Interviewer: The target is the bacterial plasmid maintenance system killer protein: MKVRFRTAKYERLYRGTASGGGWDHGIVKSFRMRIQFLEDIDDERSLRSMKAWRYEKLSGKRSHQRSIRLNDQWRLIIELEQEDGEKVVVVHGIEDYH

The starting minibinder is: QRRFRFRLWDPGGNNPVVELSRRDARRALRKLYRRLRRRPRSRARDRLLRAAARGLRRFDRMSDDDLQDFLLSFLEGMSDEDLARVAREYQ

Every structure and binding outcome here comes from computation rather than measurement.

The first variant combines R5N and D65T. Binder Arg5, on strand 1, grazes target Asp40, and binder Asp65, on helix 3, rests against target Ser49. How does binding shift, if at all?

Designer: Predicted binding shifts downward, and no reliable pose emerges. Neither substitution can be blamed individually.

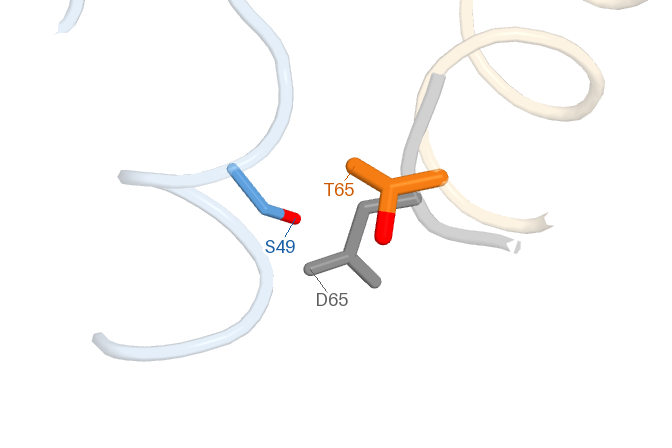
D65T beside target Ser49, with the old side chain gray, the new one orange and the target residue blue. Only one of the repeated predictions is pictured each time, with dashes for its possible hydrogen bonds; the description keeps to bonds found in a majority of the models.

Interviewer: Binder Leu75, on helix 3, brushes target Lys29 and Met33. Is L75Y likely to gain or lose affinity?

Designer: Likely neither; predicted affinity holds. Tyrosine only skims target Lys29, suggesting a peripheral position, though binder Asp69 gains a hydrogen bond to target Ala52's backbone. The starting design remains our reference.

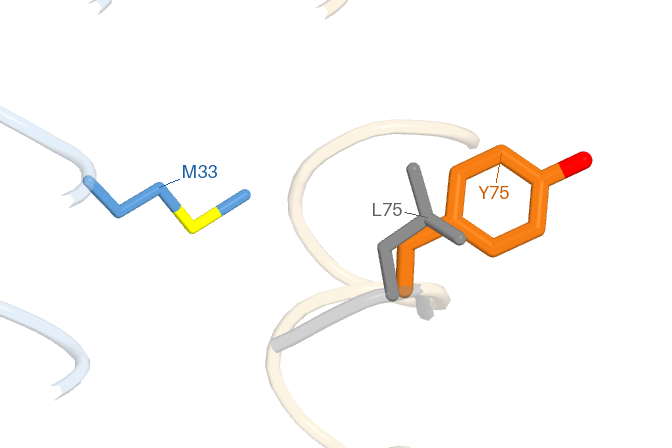
L75Y with target Met33.

Interviewer: Binder Asp80, on helix 4, hydrogen-bonds to target His25. Can D80E be regarded as beneficial?

Designer: No, it is predicted to be strongly detrimental, and the pose becomes uncertain. The charge is unchanged, so the extra length may misplace the carboxylate.

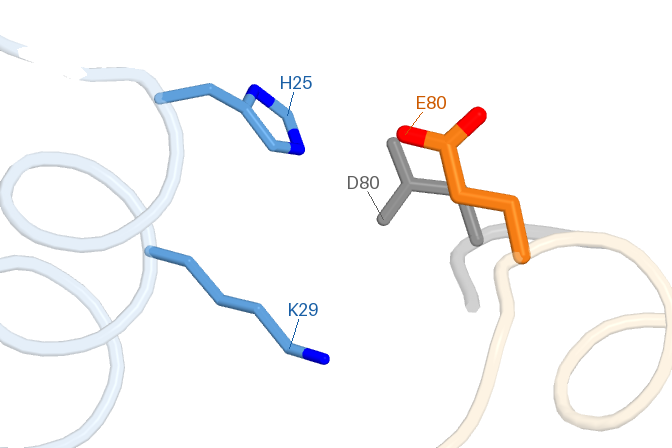
D80E with target His25 and Lys29.

Interviewer: Binder Glu76, on helix 3, forms a salt bridge with target Arg34, lies against Met33, and hydrogen-bonds to Ser30 and, through its backbone, Lys29. Is E76S an upgrade?

Designer: No, a large predicted downgrade, without a dependable pose. Serine is probably too short for those side-chain contacts, and it lacks the charge.

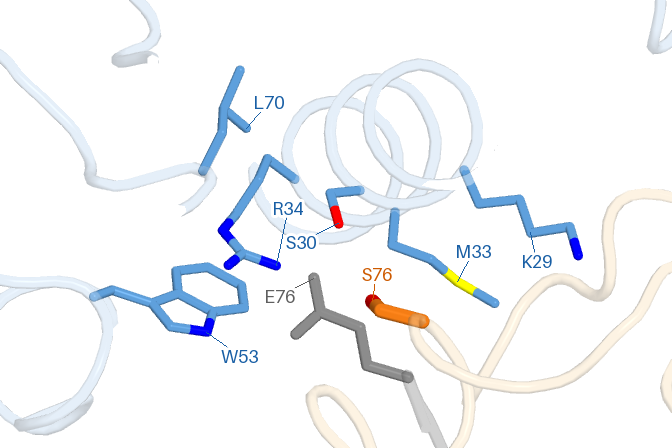
E76S with target Lys29, Ser30, Met33 and Arg34.

Interviewer: Binder Arg7, on strand 1, leans on target Gln36 and pairs with Asp40. How does R7V shift binding?

Designer: Downward in the prediction, leaving the placement unclear. Valine presumably lacks both the reach and the positive charge this patch favors.

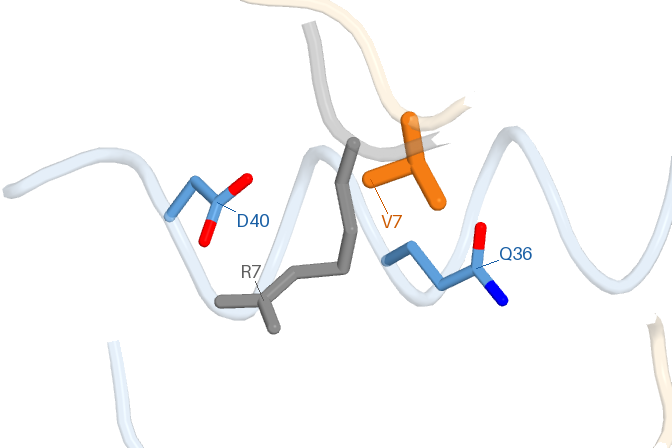
R7V with target Gln36 and Asp40.

Interviewer: Binder Leu72, on helix 3, nestles against target Phe37, Met50 and Trp53. Should L72M gain or lose affinity?

Designer: It is predicted to gain, and becomes the reference. Methionine keeps target Met50 and Trp53 while trading Phe37 for Met33. Its flexible, unbranched chain may fit this hydrophobic patch better.

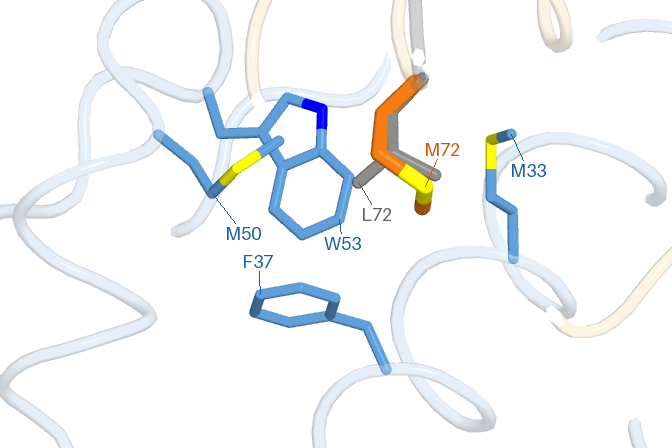
L72M with target Met33, Phe37, Met50 and Trp53.

Interviewer: Binder Trp9, in a loop, now sits against target His25 and Arg32. Is W9Y beneficial?

Designer: Yes, it benefits modelled binding and is carried forward. Tyrosine contacts target Lys29, Arg32 and Met33 and hydrogen-bonds to Arg32, while binder Met72 leaves target Met33. A smaller ring with a polar tip may suit this partly charged surface.

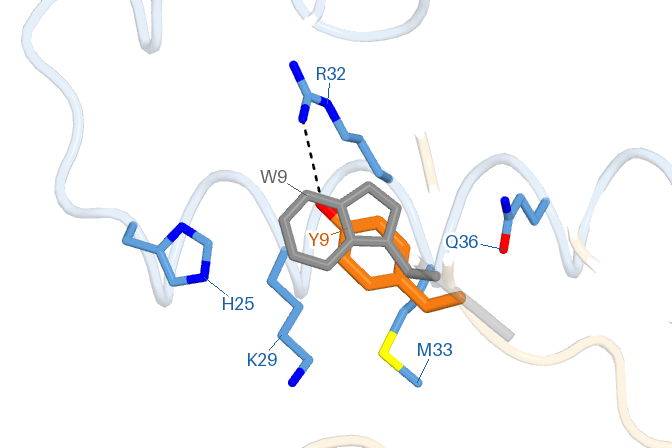
W9Y with target His25, Lys29, Arg32 and Met33.

Interviewer: Binder Asn15, also in a loop, hydrogen-bonds to target Gln36. Is N15D an upgrade?

Designer: No, a predicted downgrade. Aspartate keeps that bond but finds no charged partner here. Target Met33 passes from binder Tyr9 to Met72, and binder Asp80 loses the salt bridge it makes with target Lys29 in the reference, which may contribute.

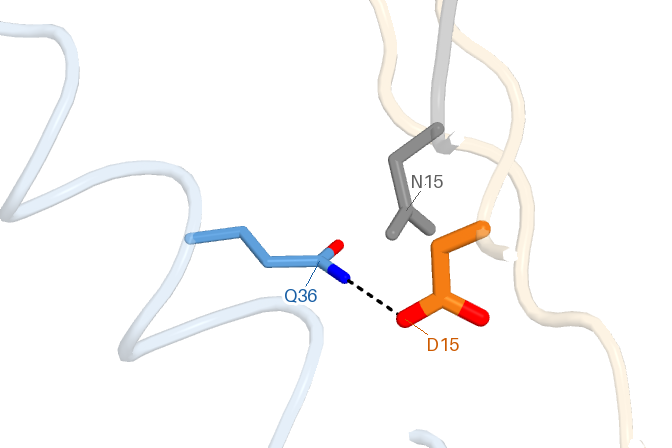
N15D with target Gln36.

Interviewer: With binder Asp80 holding target His25 and Lys29, how does D80H shift binding?

Designer: Sharply downward, by prediction. Histidine merely grazes target His25, and binder Tyr9 and Asp69 also lose contacts. Together with D80E, this suggests that both negative charge and short length matter.

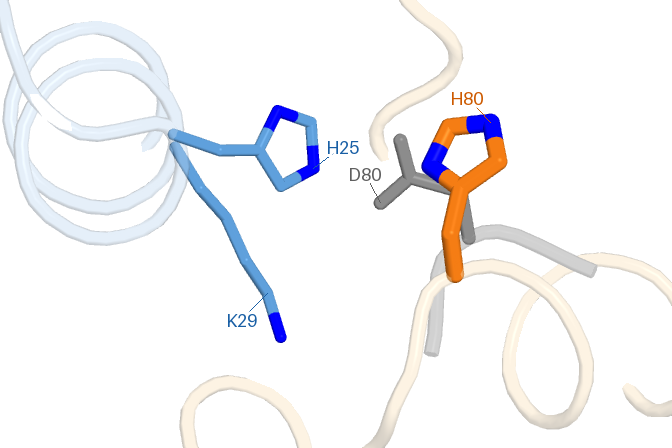
D80H with target His25 and Lys29.

Interviewer: Next comes N15D with Q68M. Binder Asn15 bonds to target Gln36, and binder Gln68, on helix 3, brushes target Met50. Is a gain or loss likely?

Designer: A large predicted gain, and both substitutions join the reference. Binder Asp15 keeps target Gln36 and adds a salt bridge to Arg32, which now hydrogen-bonds to binder Asp10's backbone instead of binder Tyr9. Binder Met68 lightly touches target Phe37 and Met50, and binder Met72 regains target Met33.

Since N15D alone fares worse, Q68M makes the difference in this pairing, perhaps by settling the binder so the loop meets the arginine. Its effect alone is unknown.

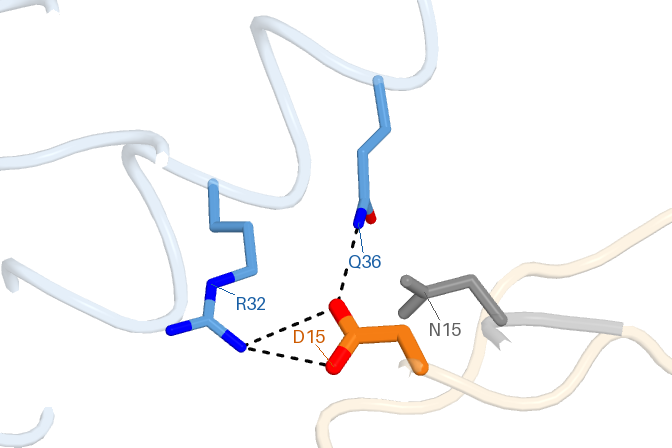
N15D with target Arg32 and Gln36.

Interviewer: Binder Met72 lies against target Met33, Met50 and Trp53. Can M72K be considered beneficial?

Designer: No, it is predicted to be severely detrimental, with no trustworthy pose. Lysine is also long and flexible, but burying its charge among hydrophobic residues is probably costly.

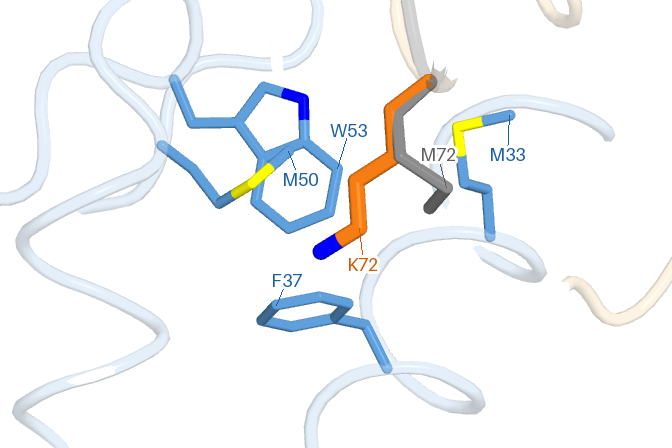
M72K laid onto the earlier design's pose, with target Met33, Phe37, Met50 and Trp53.

Interviewer: Binder Tyr9 now contacts target His25, Lys29 and Arg32. Is the reversal, Y9W, an upgrade?

Designer: No, a large computed downgrade. Tryptophan only skims target Gln36, and binder Asp10 and Asp15 lose their bonds to target Arg32. The bulkier ring seems to fit this loop less well.

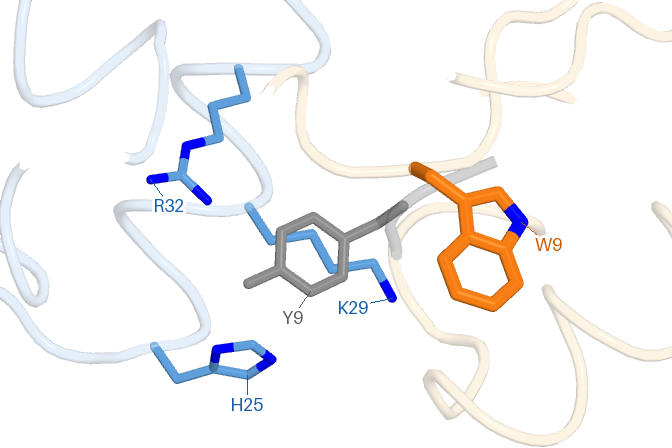
Y9W with target His25, Lys29 and Arg32.

Interviewer: Binder Asp69, on helix 3, rests on target Met50 and Lys51 and hydrogen-bonds to the target backbone at Lys51 and Ala52. Does D69H shift binding?

Designer: Predicted binding falls steeply. The binder moves, with histidine against target Phe37, Ile41, Ser46 and Met50, and binder Arg2 replacing Arg5 and Arg7 opposite target Asp40. A small carboxylate accepting backbone hydrogen bonds probably helps fix the binder's position.

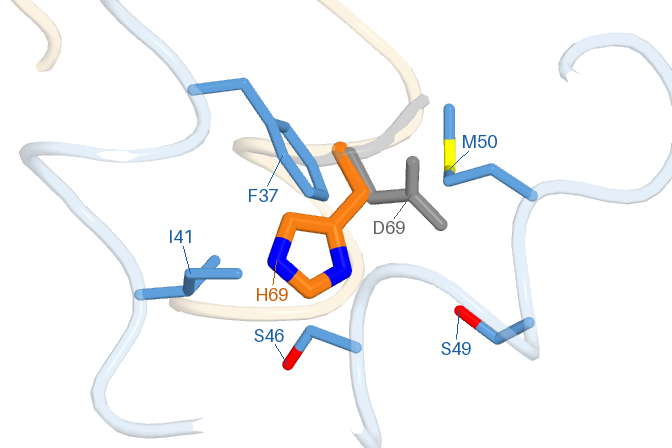
D69H with target Phe37, Ile41, Ser46 and Met50, the old binder laid onto the new pose.

Interviewer: Binder Asp66, on helix 3, forms a salt bridge with target Lys51. Would D66L gain or lose affinity?

Designer: It is expected to lose a great deal. Leucine makes no lasting target contact, and binder Asp15 and Asp80 lose their salt bridges too. Charge pairing likely secures this end of the helix.

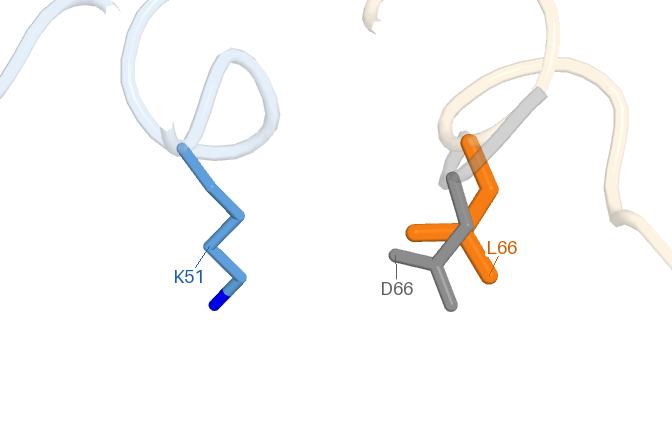
D66L with target Lys51.

Interviewer: Binder Ala25, on helix 1, has no consistent contact with the target. Is A25I beneficial?

Designer: No, it is detrimental in the prediction. Isoleucine has no such contact either, though binder Arg5 loses target Asp40 and the loop contacts rearrange. The bulk might disturb the binder's fold, but the contacts don't establish a cause.

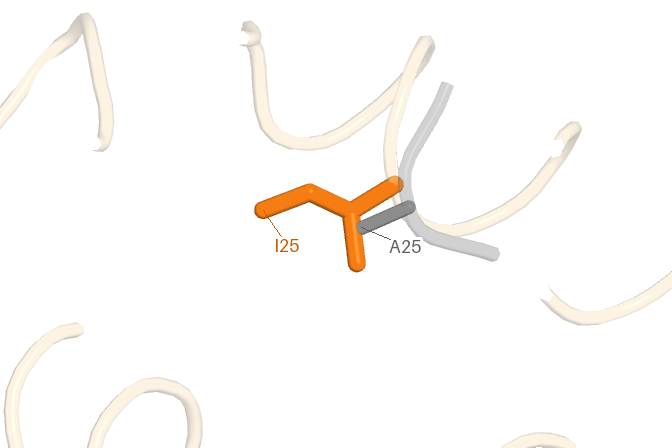
A25I, with no target residue close enough to draw.

Interviewer: Consider L75M with D80L. Binder Leu75 grazes target Met33, while binder Asp80 bonds to target His25 and Lys29. Is the pair an upgrade?

Designer: No, a large predicted downgrade. Binder Met75's backbone hydrogen-bonds to target Lys29, but binder Leu80 finds no stable partner. Losing the aspartate is the likelier cause given the other variants there, although neither substitution is isolated.

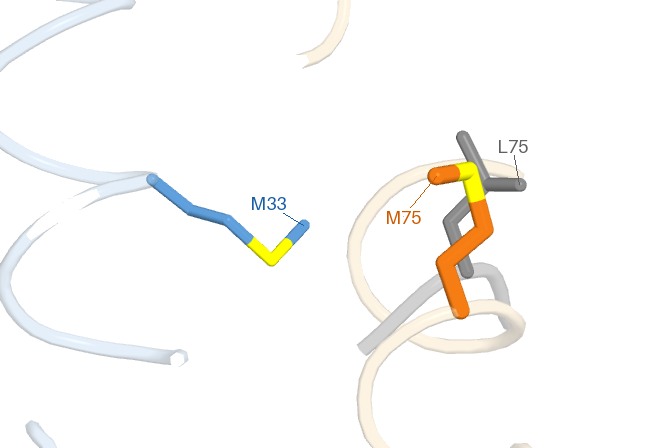
L75M with target Met33.

Interviewer: Binder Arg5 forms a salt bridge with target Asp40 in the reference. How does R5Q shift binding?

Designer: Far downward, as modelled. Glutamine hardly reaches target Asp40, and binder Asp10 and Asp80 lose bonds elsewhere. A neutral amide apparently cannot replace the long, positive side chain.

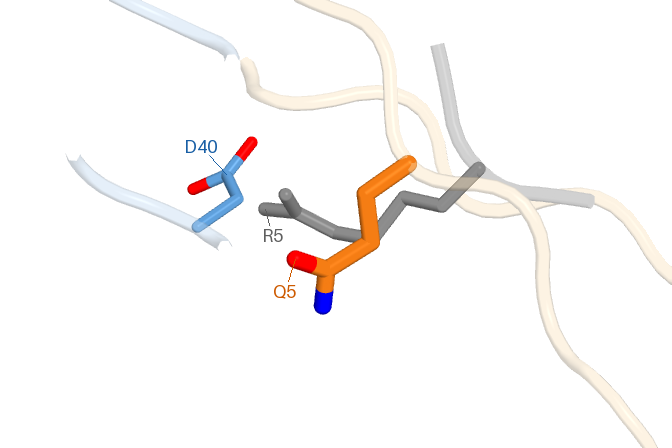
R5Q with target Asp40.

Interviewer: Which design comes out best overall?

Designer: The one carrying W9Y, N15D, Q68M and L72M. It is predicted to bind far better than the start, with a confidently modelled interface: QRRFRFRLYDPGGNDPVVELSRRDARRALRKLYRRLRRRPRSRARDRLLRAAARGLRRFDRMSDDDLMDFLMSFLEGMSDEDLARVAREYQ

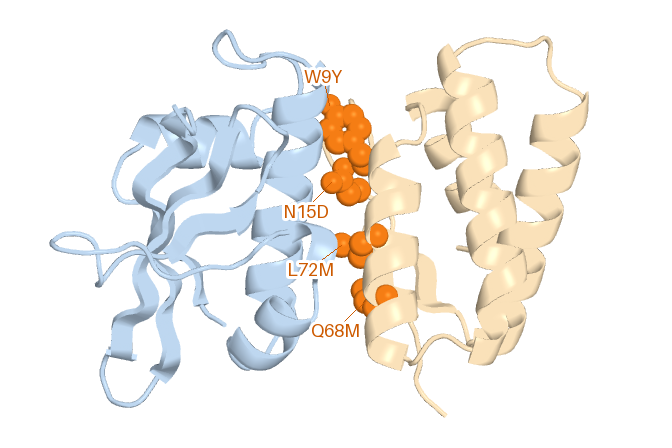
The whole final complex, with the target pale blue, the binder pale orange and side chains that differ from the start as orange spheres.

Interviewer: What does this target want from a binder?

Designer: The predictions favor a hydrophobic center surrounded by matched charges. At the center, binder Met72 supplies a flexible nonpolar chain for target Met33, Met50 and Trp53. In the loop, binder Tyr9 suits target His25, Lys29 and Arg32 better than tryptophan does.

Around these, they favor binder Arg5 and Arg7 facing target Asp40, and acidic binder residues elsewhere: Asp66 for target Lys51, Asp69 for the target backbone at Lys51 and Ala52, Glu76 for target Ser30 and Arg34, and Asp80 for target His25 and Lys29. Binder Asp15, facing target Arg32 and Gln36, is favored together with binder Met68, but not alone.

On the binder, the predictions argue against lysine at 72, removing the charges that pair with the target, lengthening Asp80 even to glutamate, and enlarging Ala25 to isoleucine, although that position lies away from the interface.